Step by step through a nanobody against a RanBP2-type domain

The target was a RanBP2-type domain-containing protein from Oleiagrimonas, possibly a single domain of the full protein. RanBP2-type domains are small folds that hold a zinc ion through cysteines. The target's sequence was: MTREPEIYCPACQWHPRGDSRWICARSKGGCGTRWNTFWTGGCCPGCGHHWETTQCLVCKKVSPHVDWYHFPPEEEAQREKAREVTA

The binder was a nanobody, a single antibody domain of 120 residues, numbered here simply from the first residue to the last. The starting design was: QVQLQESGGGLVQPGGSLRLSCAASGSSSYTLSAGWYRQTPGNQRELVATIMYDGMTYYADSLKGRFTISRENAENTVYLQMNSLKPEDTAIYYCKYIFFDSLHYMDHYWGQGTQVTVSS

Predicted starting complex, target first:
């Protein structure tokens, strides 16, 4: 059975909307493109810059982009265990 | 390891149609999204269309409803139907897949790109 992740801010649990937009910040080597970062897994469609962190538009905290994807608890425990083995 | 197979590009007259396809194979991972981007000479790559895991689609405003993205889940294939093509649609079109692998790490894959040329 396919198990979909739920997408929300890991700090404040805000759920992005379809009309949410992030900016490929020029001050950090970006191109100024505005898009929904979850369309592309953090990759800017304008310049191809891969954003490894994502700032919450509500609480403003910056978190690893991959931490926004929340899998069922059993799958999360398996993922963390595999991560420990490969460290 | 994921392999992407793109097809459907080529030369077409203004007003014509093309259907691009991109099949992903070699993965039992969860597909987060699949989509199409294009790049014209002298310009940055732009999003054309994307389809998300839940079937929701997004299109660049510049398409004005001329393009349709769709997905065949059984084949893990994404399509871009391009109608009423204009010379300004001339570009290299790239498919892109985003997966979570079996350990839930996110992986990004780009196709090699396929040329679409709209010329009278």

In the starting model, all three binding loops (CDR1, CDR2 and CDR3) and part of the framework met the target. From CDR1, Tyr30 lay against the target's Thr2, Glu4 and Pro5, Leu32 against Tyr69, and the Ser33 side chain hydrogen-bonded to the backbone of Trp39. In CDR2, Thr50, Met52 and Tyr58 gathered around the target's Trp39, while Tyr53 touched Glu4. CDR3 supplied Ile98, Phe100, His104, Met106 and His108, which ran from the target's Thr40 and Gly41 to Phe71, Glu75 and Arg79. Framework residues Tyr37 and Leu47 added contacts with Pro45. Nothing here was tested at the bench: the structures and the effects on binding are all a model's predictions.

The first mutant carried L32E + Y53H + F100V, taking in all three loops. In the template, Leu32 packed against the target's Tyr69, Tyr53 against Glu4, and Phe100 against Tyr69 and Phe71. Predicted affinity fell, and the starting design remained the template. The model could not place the mutant with confidence, so there were no new contacts to read. One possible reason is that L32E put a charge where a greasy side chain had met an aromatic ring, but the three mutations cannot be separated.

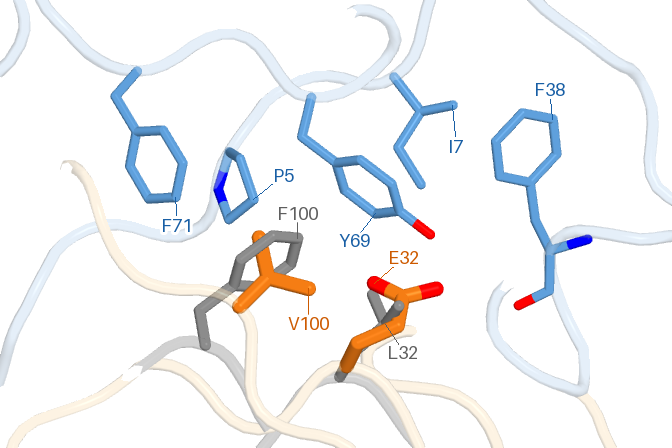
Close-up of L32E and F100V, with the old side chains in gray, the new ones in orange and the target's Pro5, Ile7, Phe38, Tyr69 and Phe71 in blue. Only one of the repeated predictions is pictured each time, with dashes for its possible hydrogen bonds; the text follows the consensus of the predictions, so the two can differ.

Next came H104Y, in CDR3. His104 had packed against the target's Phe71, Glu75 and Arg79, and it also hydrogen-bonded to Glu75. Predicted affinity rose by a large margin, and H104Y joined the template. Oddly, Tyr104 itself only grazed the target's Val66. The whole binder had shifted: Tyr30 now reached Phe71, Gln44 met Cys47, and Leu47 formed a backbone-to-backbone hydrogen bond with Pro45, while the Ser33 bond to Trp39 was lost. The gain may owe more to this resettling than to the new side chain's own contacts, which do not explain it.

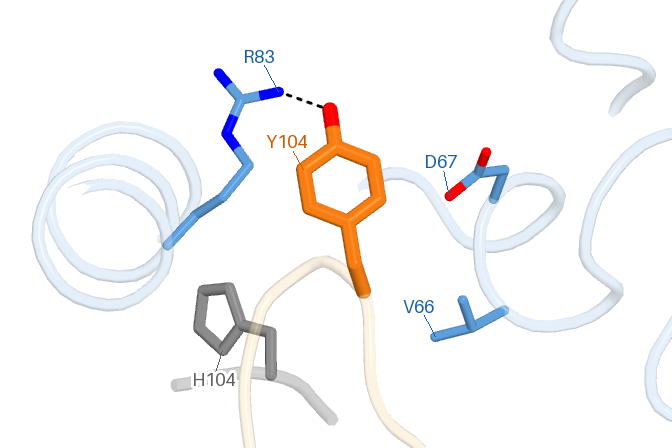
Close-up of H104Y, with the old binder laid onto the new pose and the target's Val66, Asp67 and Arg83 shown.

M52I changed a CDR2 residue that packed against the target's Trp39 and Thr40. By the model, the mutant was much less likely to bind, and the template stood. No reliable placement emerged for Ile52. Methionine is long and flexible, and the stiffer, branched isoleucine perhaps could not cover the tryptophan as well.

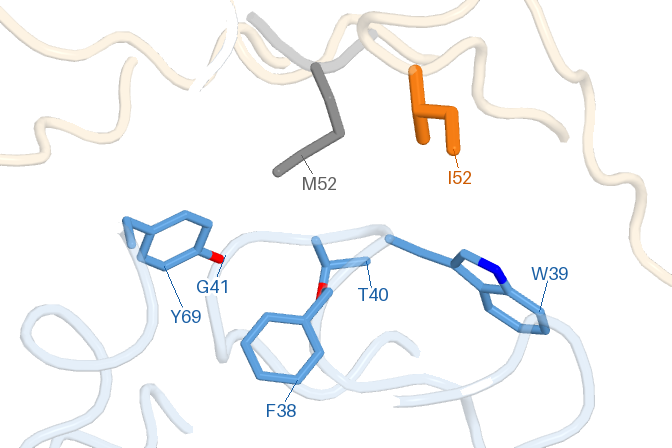
Close-up of M52I, with the target's Phe38, Trp39, Thr40, Gly41 and Tyr69 shown.

Another mutant combined Y58V + I98A + S102D. Tyr58, in CDR2, packed against the target's Trp39; Ile98, in CDR3, packed against Gly41; Ser102, also in CDR3, had no lasting contact. The combination was predicted to be deleterious, and it was not carried forward. Val58 still met Trp39, but Ala98 only brushed Thr40 and Gly41, and Asp102 only brushed Ala82. Ser33 regained its bond to the Trp39 backbone, while Tyr30 lost Phe71 and Gln44 lost Cys47. Two of the mutations trimmed side chains that had been packing, which may have cost buried surface, though no single one can be blamed.

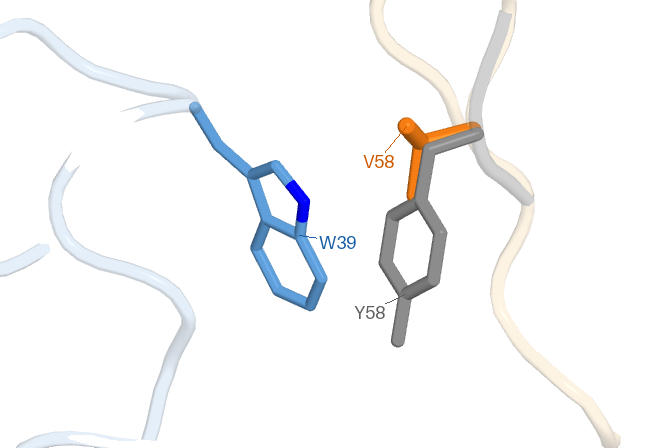
Close-up of Y58V, with the old binder laid onto the new pose and the target's Trp39 shown.

Position 104 was then revisited with Y104R. In the template, Tyr104 only grazed the target's Val66. Predicted affinity dropped, and tyrosine stayed. Arg104 grazed the same valine, so the contacts hardly changed. A charged side chain is probably a poorer neighbor for a greasy valine than an aromatic one.

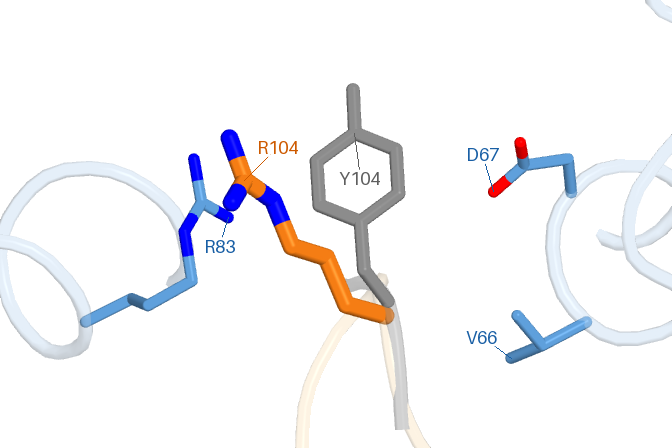
Close-up of Y104R, with the target's Val66, Asp67 and Arg83 shown.

F100I was tried alone. Phe100 sat in CDR3 against the target's Val66, Tyr69 and Phe71. The mutation was predicted to be strongly deleterious, and Phe100 was kept. The model gave no trustworthy position for Ile100, so the contacts offer no explanation.

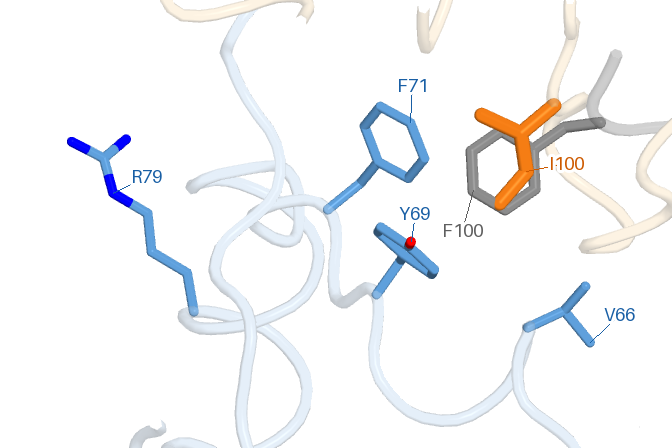
Close-up of F100I, with the target's Val66, Tyr69, Phe71 and Arg79 shown.

The same mutation returned in company, as D54T + F100I + M106L. Asp54, in CDR2, made only a marginal contact with the target's Glu4; Phe100 touched Val66, Tyr69 and Phe71; Met106, in CDR3, packed against His65, Val66 and Tyr69. Predicted affinity was far lower, and the template did not change. Here the mutant was placed, but in a shifted pose. Thr54 had no steady contact, Ile100 kept Tyr69 and Phe71 but not Val66, and Leu106 exchanged His65 for Gly41. Met52 lost Thr40, Lys96 lost Cys43, and the Leu47 backbone bond to Pro45 disappeared. Those losses may have contributed, but the three mutations cannot be told apart.

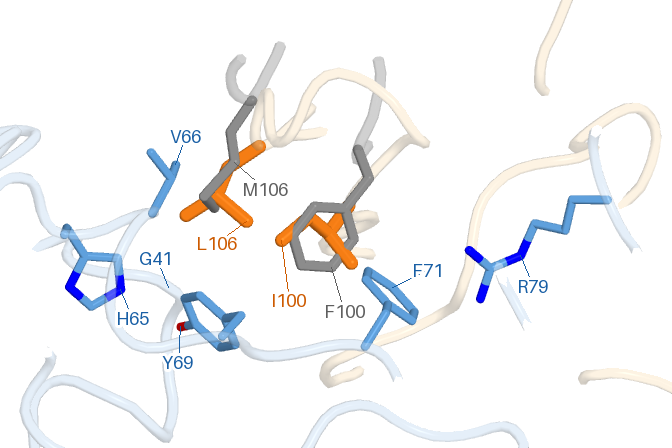
Close-up of M106L and F100I, with the target's Gly41, His65, Val66, Tyr69, Phe71 and Arg79 shown.

F100I appeared once more in A34E + Y53F + F100I. Ala34, in CDR1, had no steady contact with the target. Tyr53 packed against the target's Glu4, Pro5 and Ile7 and hydrogen-bonded to the backbone of Pro5, and Phe100 held its usual three partners. This mutant was more likely to bind, by the model, and all three mutations entered the template. Glu34 still touched nothing steadily. Phe53 kept its packing, gave up the hydrogen bond and added Tyr69, while Ile100 covered Val66, Tyr69 and Phe71 just as phenylalanine had. Phe53's extra aromatic contact may have helped. Since F100I alone had looked so poor, its acceptance here seems to depend on its companions, in a way the contacts do not show.

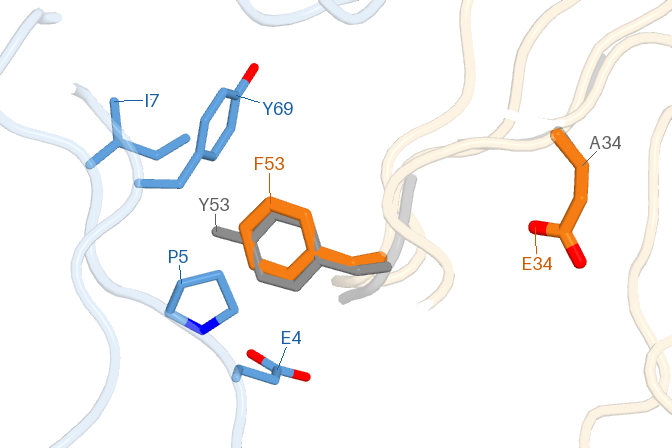
Close-up of Y53F and A34E, with the target's Glu4, Pro5, Ile7 and Tyr69 shown.

L32F replaced the CDR1 leucine that packed against the target's Tyr69. Predicted affinity fell sharply, and Leu32 remained. The mutant could not be placed with confidence. Although phenylalanine is also greasy, it is bulkier, and the space beside Tyr69 may not admit it.

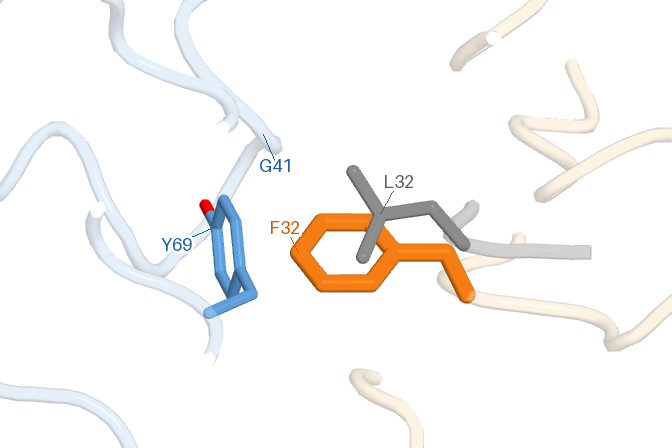
Close-up of L32F, with the target's Gly41 and Tyr69 shown.

D54P altered the CDR2 aspartate that just reached the target's Glu4. The effect was predicted to be strongly deleterious, and the template was retained. The model lost its confident pose. With so little contact at stake, proline's restriction of the loop backbone is a likelier cause than any lost interaction.

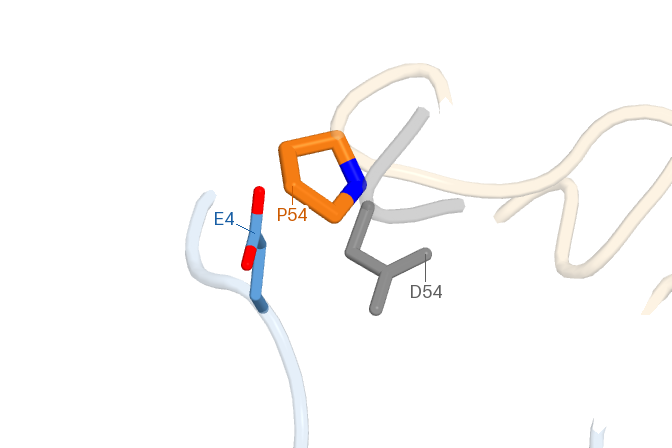
Close-up of D54P, with the mutant laid onto the earlier design's pose and the target's Glu4 shown.

L32S + S102Y + Y104G came next. Leu32 packed against the target's Tyr69, Ser102 made no steady contact, and Tyr104 now packed against Arg79. By the model, this mutant was much less likely to bind, and it was set aside. Tyr102 did gain Phe71, Glu75 and Arg79, but Ser32 lost its hold on Tyr69 and Gly104 only skimmed Val66. The pose moved, and Tyr30 let go of Met1, Pro5 and Phe71. The loss of two sizeable side chains may have outweighed the new tyrosine, though the mutations were not tested apart.

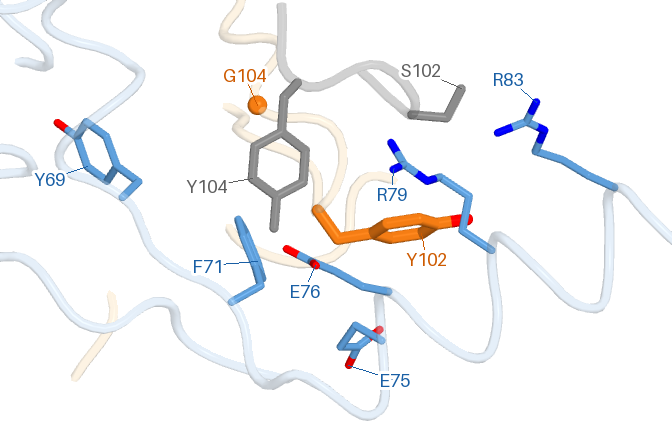
Close-up of Y104G and S102Y, with the target's Tyr69, Phe71, Glu75, Glu76, Arg79 and Arg83 shown.

D54T was tested by itself, again where Asp54 lightly touched the target's Glu4. It was predicted to be neutral, and the template kept its aspartate. Thr54 touched Glu4 just as lightly, which fits a position that contributes little directly.

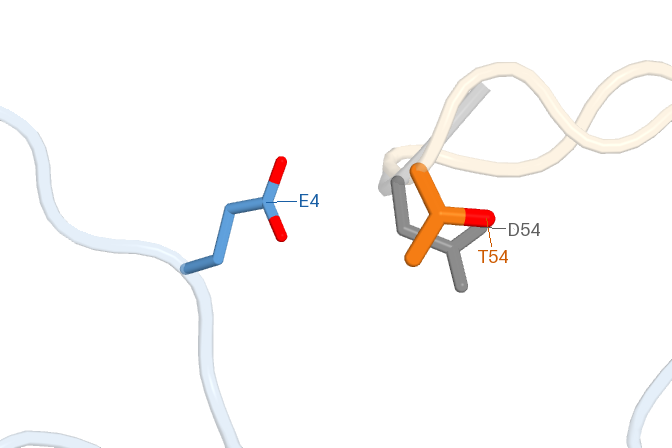
Close-up of D54T, with the target's Glu4 shown.

In Y30F + F53D + L103I, Tyr30 had packed against the target's Met1, Pro5 and Phe71, Phe53 against Glu4, Pro5, Ile7 and Tyr69, and Leu103, in CDR3, had only a slight contact with Arg83. Predicted affinity was far lower, and none of the three was kept. Phe30 held on to Pro5 and Phe71 but not Met1, Ile103 packed against Glu76, and Ile100 lost Val66. Asp53 sat close to Glu4, so repulsion between two negative charges is a plausible contributor, though not a proven one in a triple mutant.

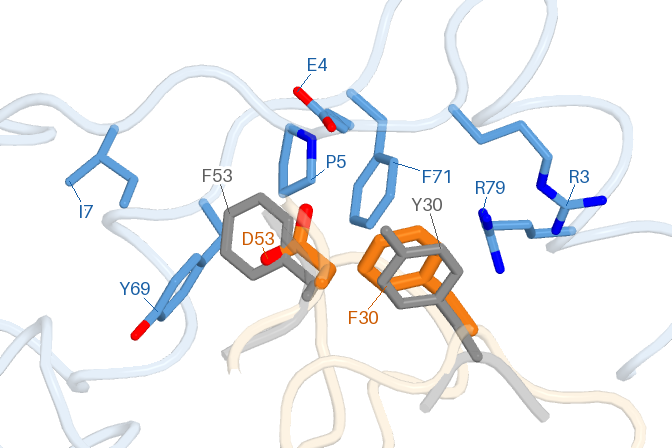
Close-up of Y30F and F53D, with the target's Arg3, Glu4, Pro5, Ile7, Tyr69, Phe71 and Arg79 shown.

I98P changed a CDR3 residue that, in this template, made only light contact with the target's Thr40 and Gly41. The mutation was predicted to be highly deleterious, and Ile98 stayed. No confident pose survived. Proline's rigid ring may have disturbed the loop, which would matter more than the few contacts made by residue 98.

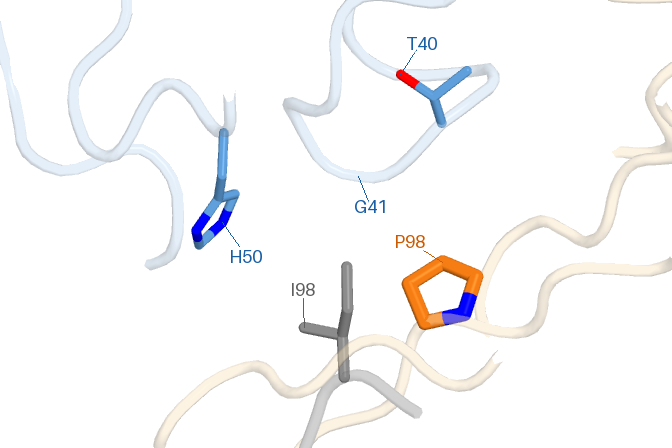
Close-up of I98P, with the target's Thr40, Gly41 and His50 shown.

Y58K returned to CDR2, where Tyr58 packed against the target's Trp39, Thr40 and Pro45. Predicted affinity rose, and lysine entered the template. Lys58 kept Trp39 but gave up Thr40 and Pro45. Elsewhere, Tyr37 gained Gly48, Arg45 formed backbone-to-backbone hydrogen bonds with Cys47 and Gly48, and Tyr30 lost Met1. A long, positively charged side chain can pair well with an aromatic ring, which may be why Trp39 accepted it.

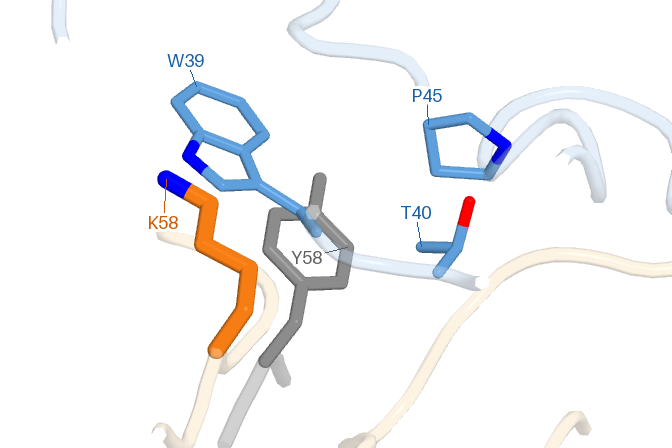
Close-up of Y58K, with the target's Trp39, Thr40 and Pro45 shown.

S33D + Y105R + M106L spanned CDR1 and CDR3. Ser33 barely met the target's Thr40, Tyr105 packed against Arg83, and Met106 against His65, Val66 and Tyr69. This mutant was predicted to be far less likely to bind, and the template was unchanged. The model could not settle on a pose. Y105R would bring a positive charge toward the positive Arg83, a possible cause, but the trio cannot be untangled.

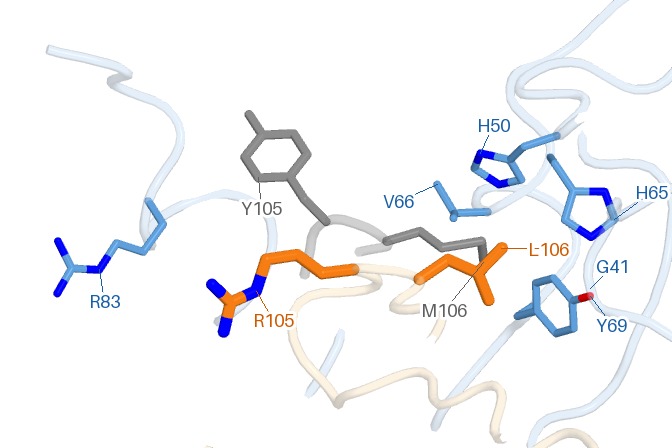
Close-up of M106L and Y105R, with the target's Gly41, His50, His65, Val66, Tyr69 and Arg83 shown.

The best design was therefore the Y58K mutant, which differed from the start by A34E + Y53F + Y58K + F100I + H104Y. Its predicted affinity was far higher than the starting design's, and its modelled interface was confident. Its sequence was: QVQLQESGGGLVQPGGSLRLSCAASGSSSYTLSEGWYRQTPGNQRELVATIMFDGMTKYADSLKGRFTISRENAENTVYLQMNSLKPEDTAIYYCKYIFIDSLYYMDHYWGQGTQVTVSS

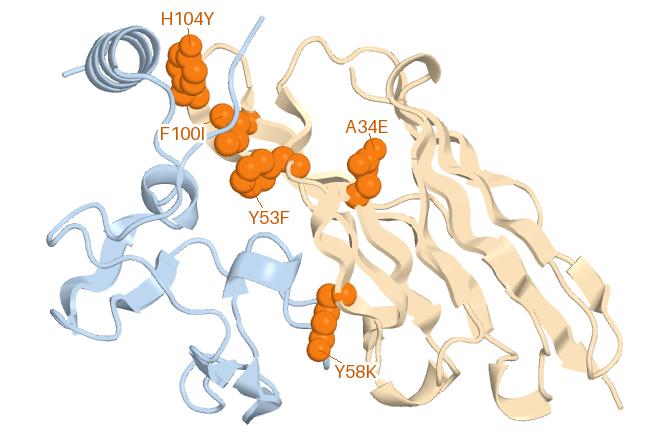
The whole final complex, with the target in pale blue, the binder in pale orange and the side chains that differ from the start as orange spheres.

What this target appears to want, as far as the predictions go, is a broad, mostly greasy and aromatic surface. At the target's Tyr69, they favor a leucine at binder position 32: phenylalanine fared far worse alone, and glutamate and serine did poorly in combinations. Position 53 favors an aromatic residue over the target's Glu4, Pro5 and Ile7, and an acidic one there is best avoided. Around Trp39, Met52 looks important, and lysine at 58 was preferred to tyrosine.

In CDR3, tyrosine at 104 was favored over both histidine and arginine. Ile98 is best left alone, and proline is a risk there as it is at 54, where threonine made no difference. Position 100 needs a greasy side chain, but the choice depends on its surroundings: isoleucine was poor alone, yet acceptable alongside A34E and Y53F. Met106 and Tyr105 pack well in the final model, and the mutants that changed them fared badly, but always with other mutations present, so the case for keeping them is suggestive rather than settled.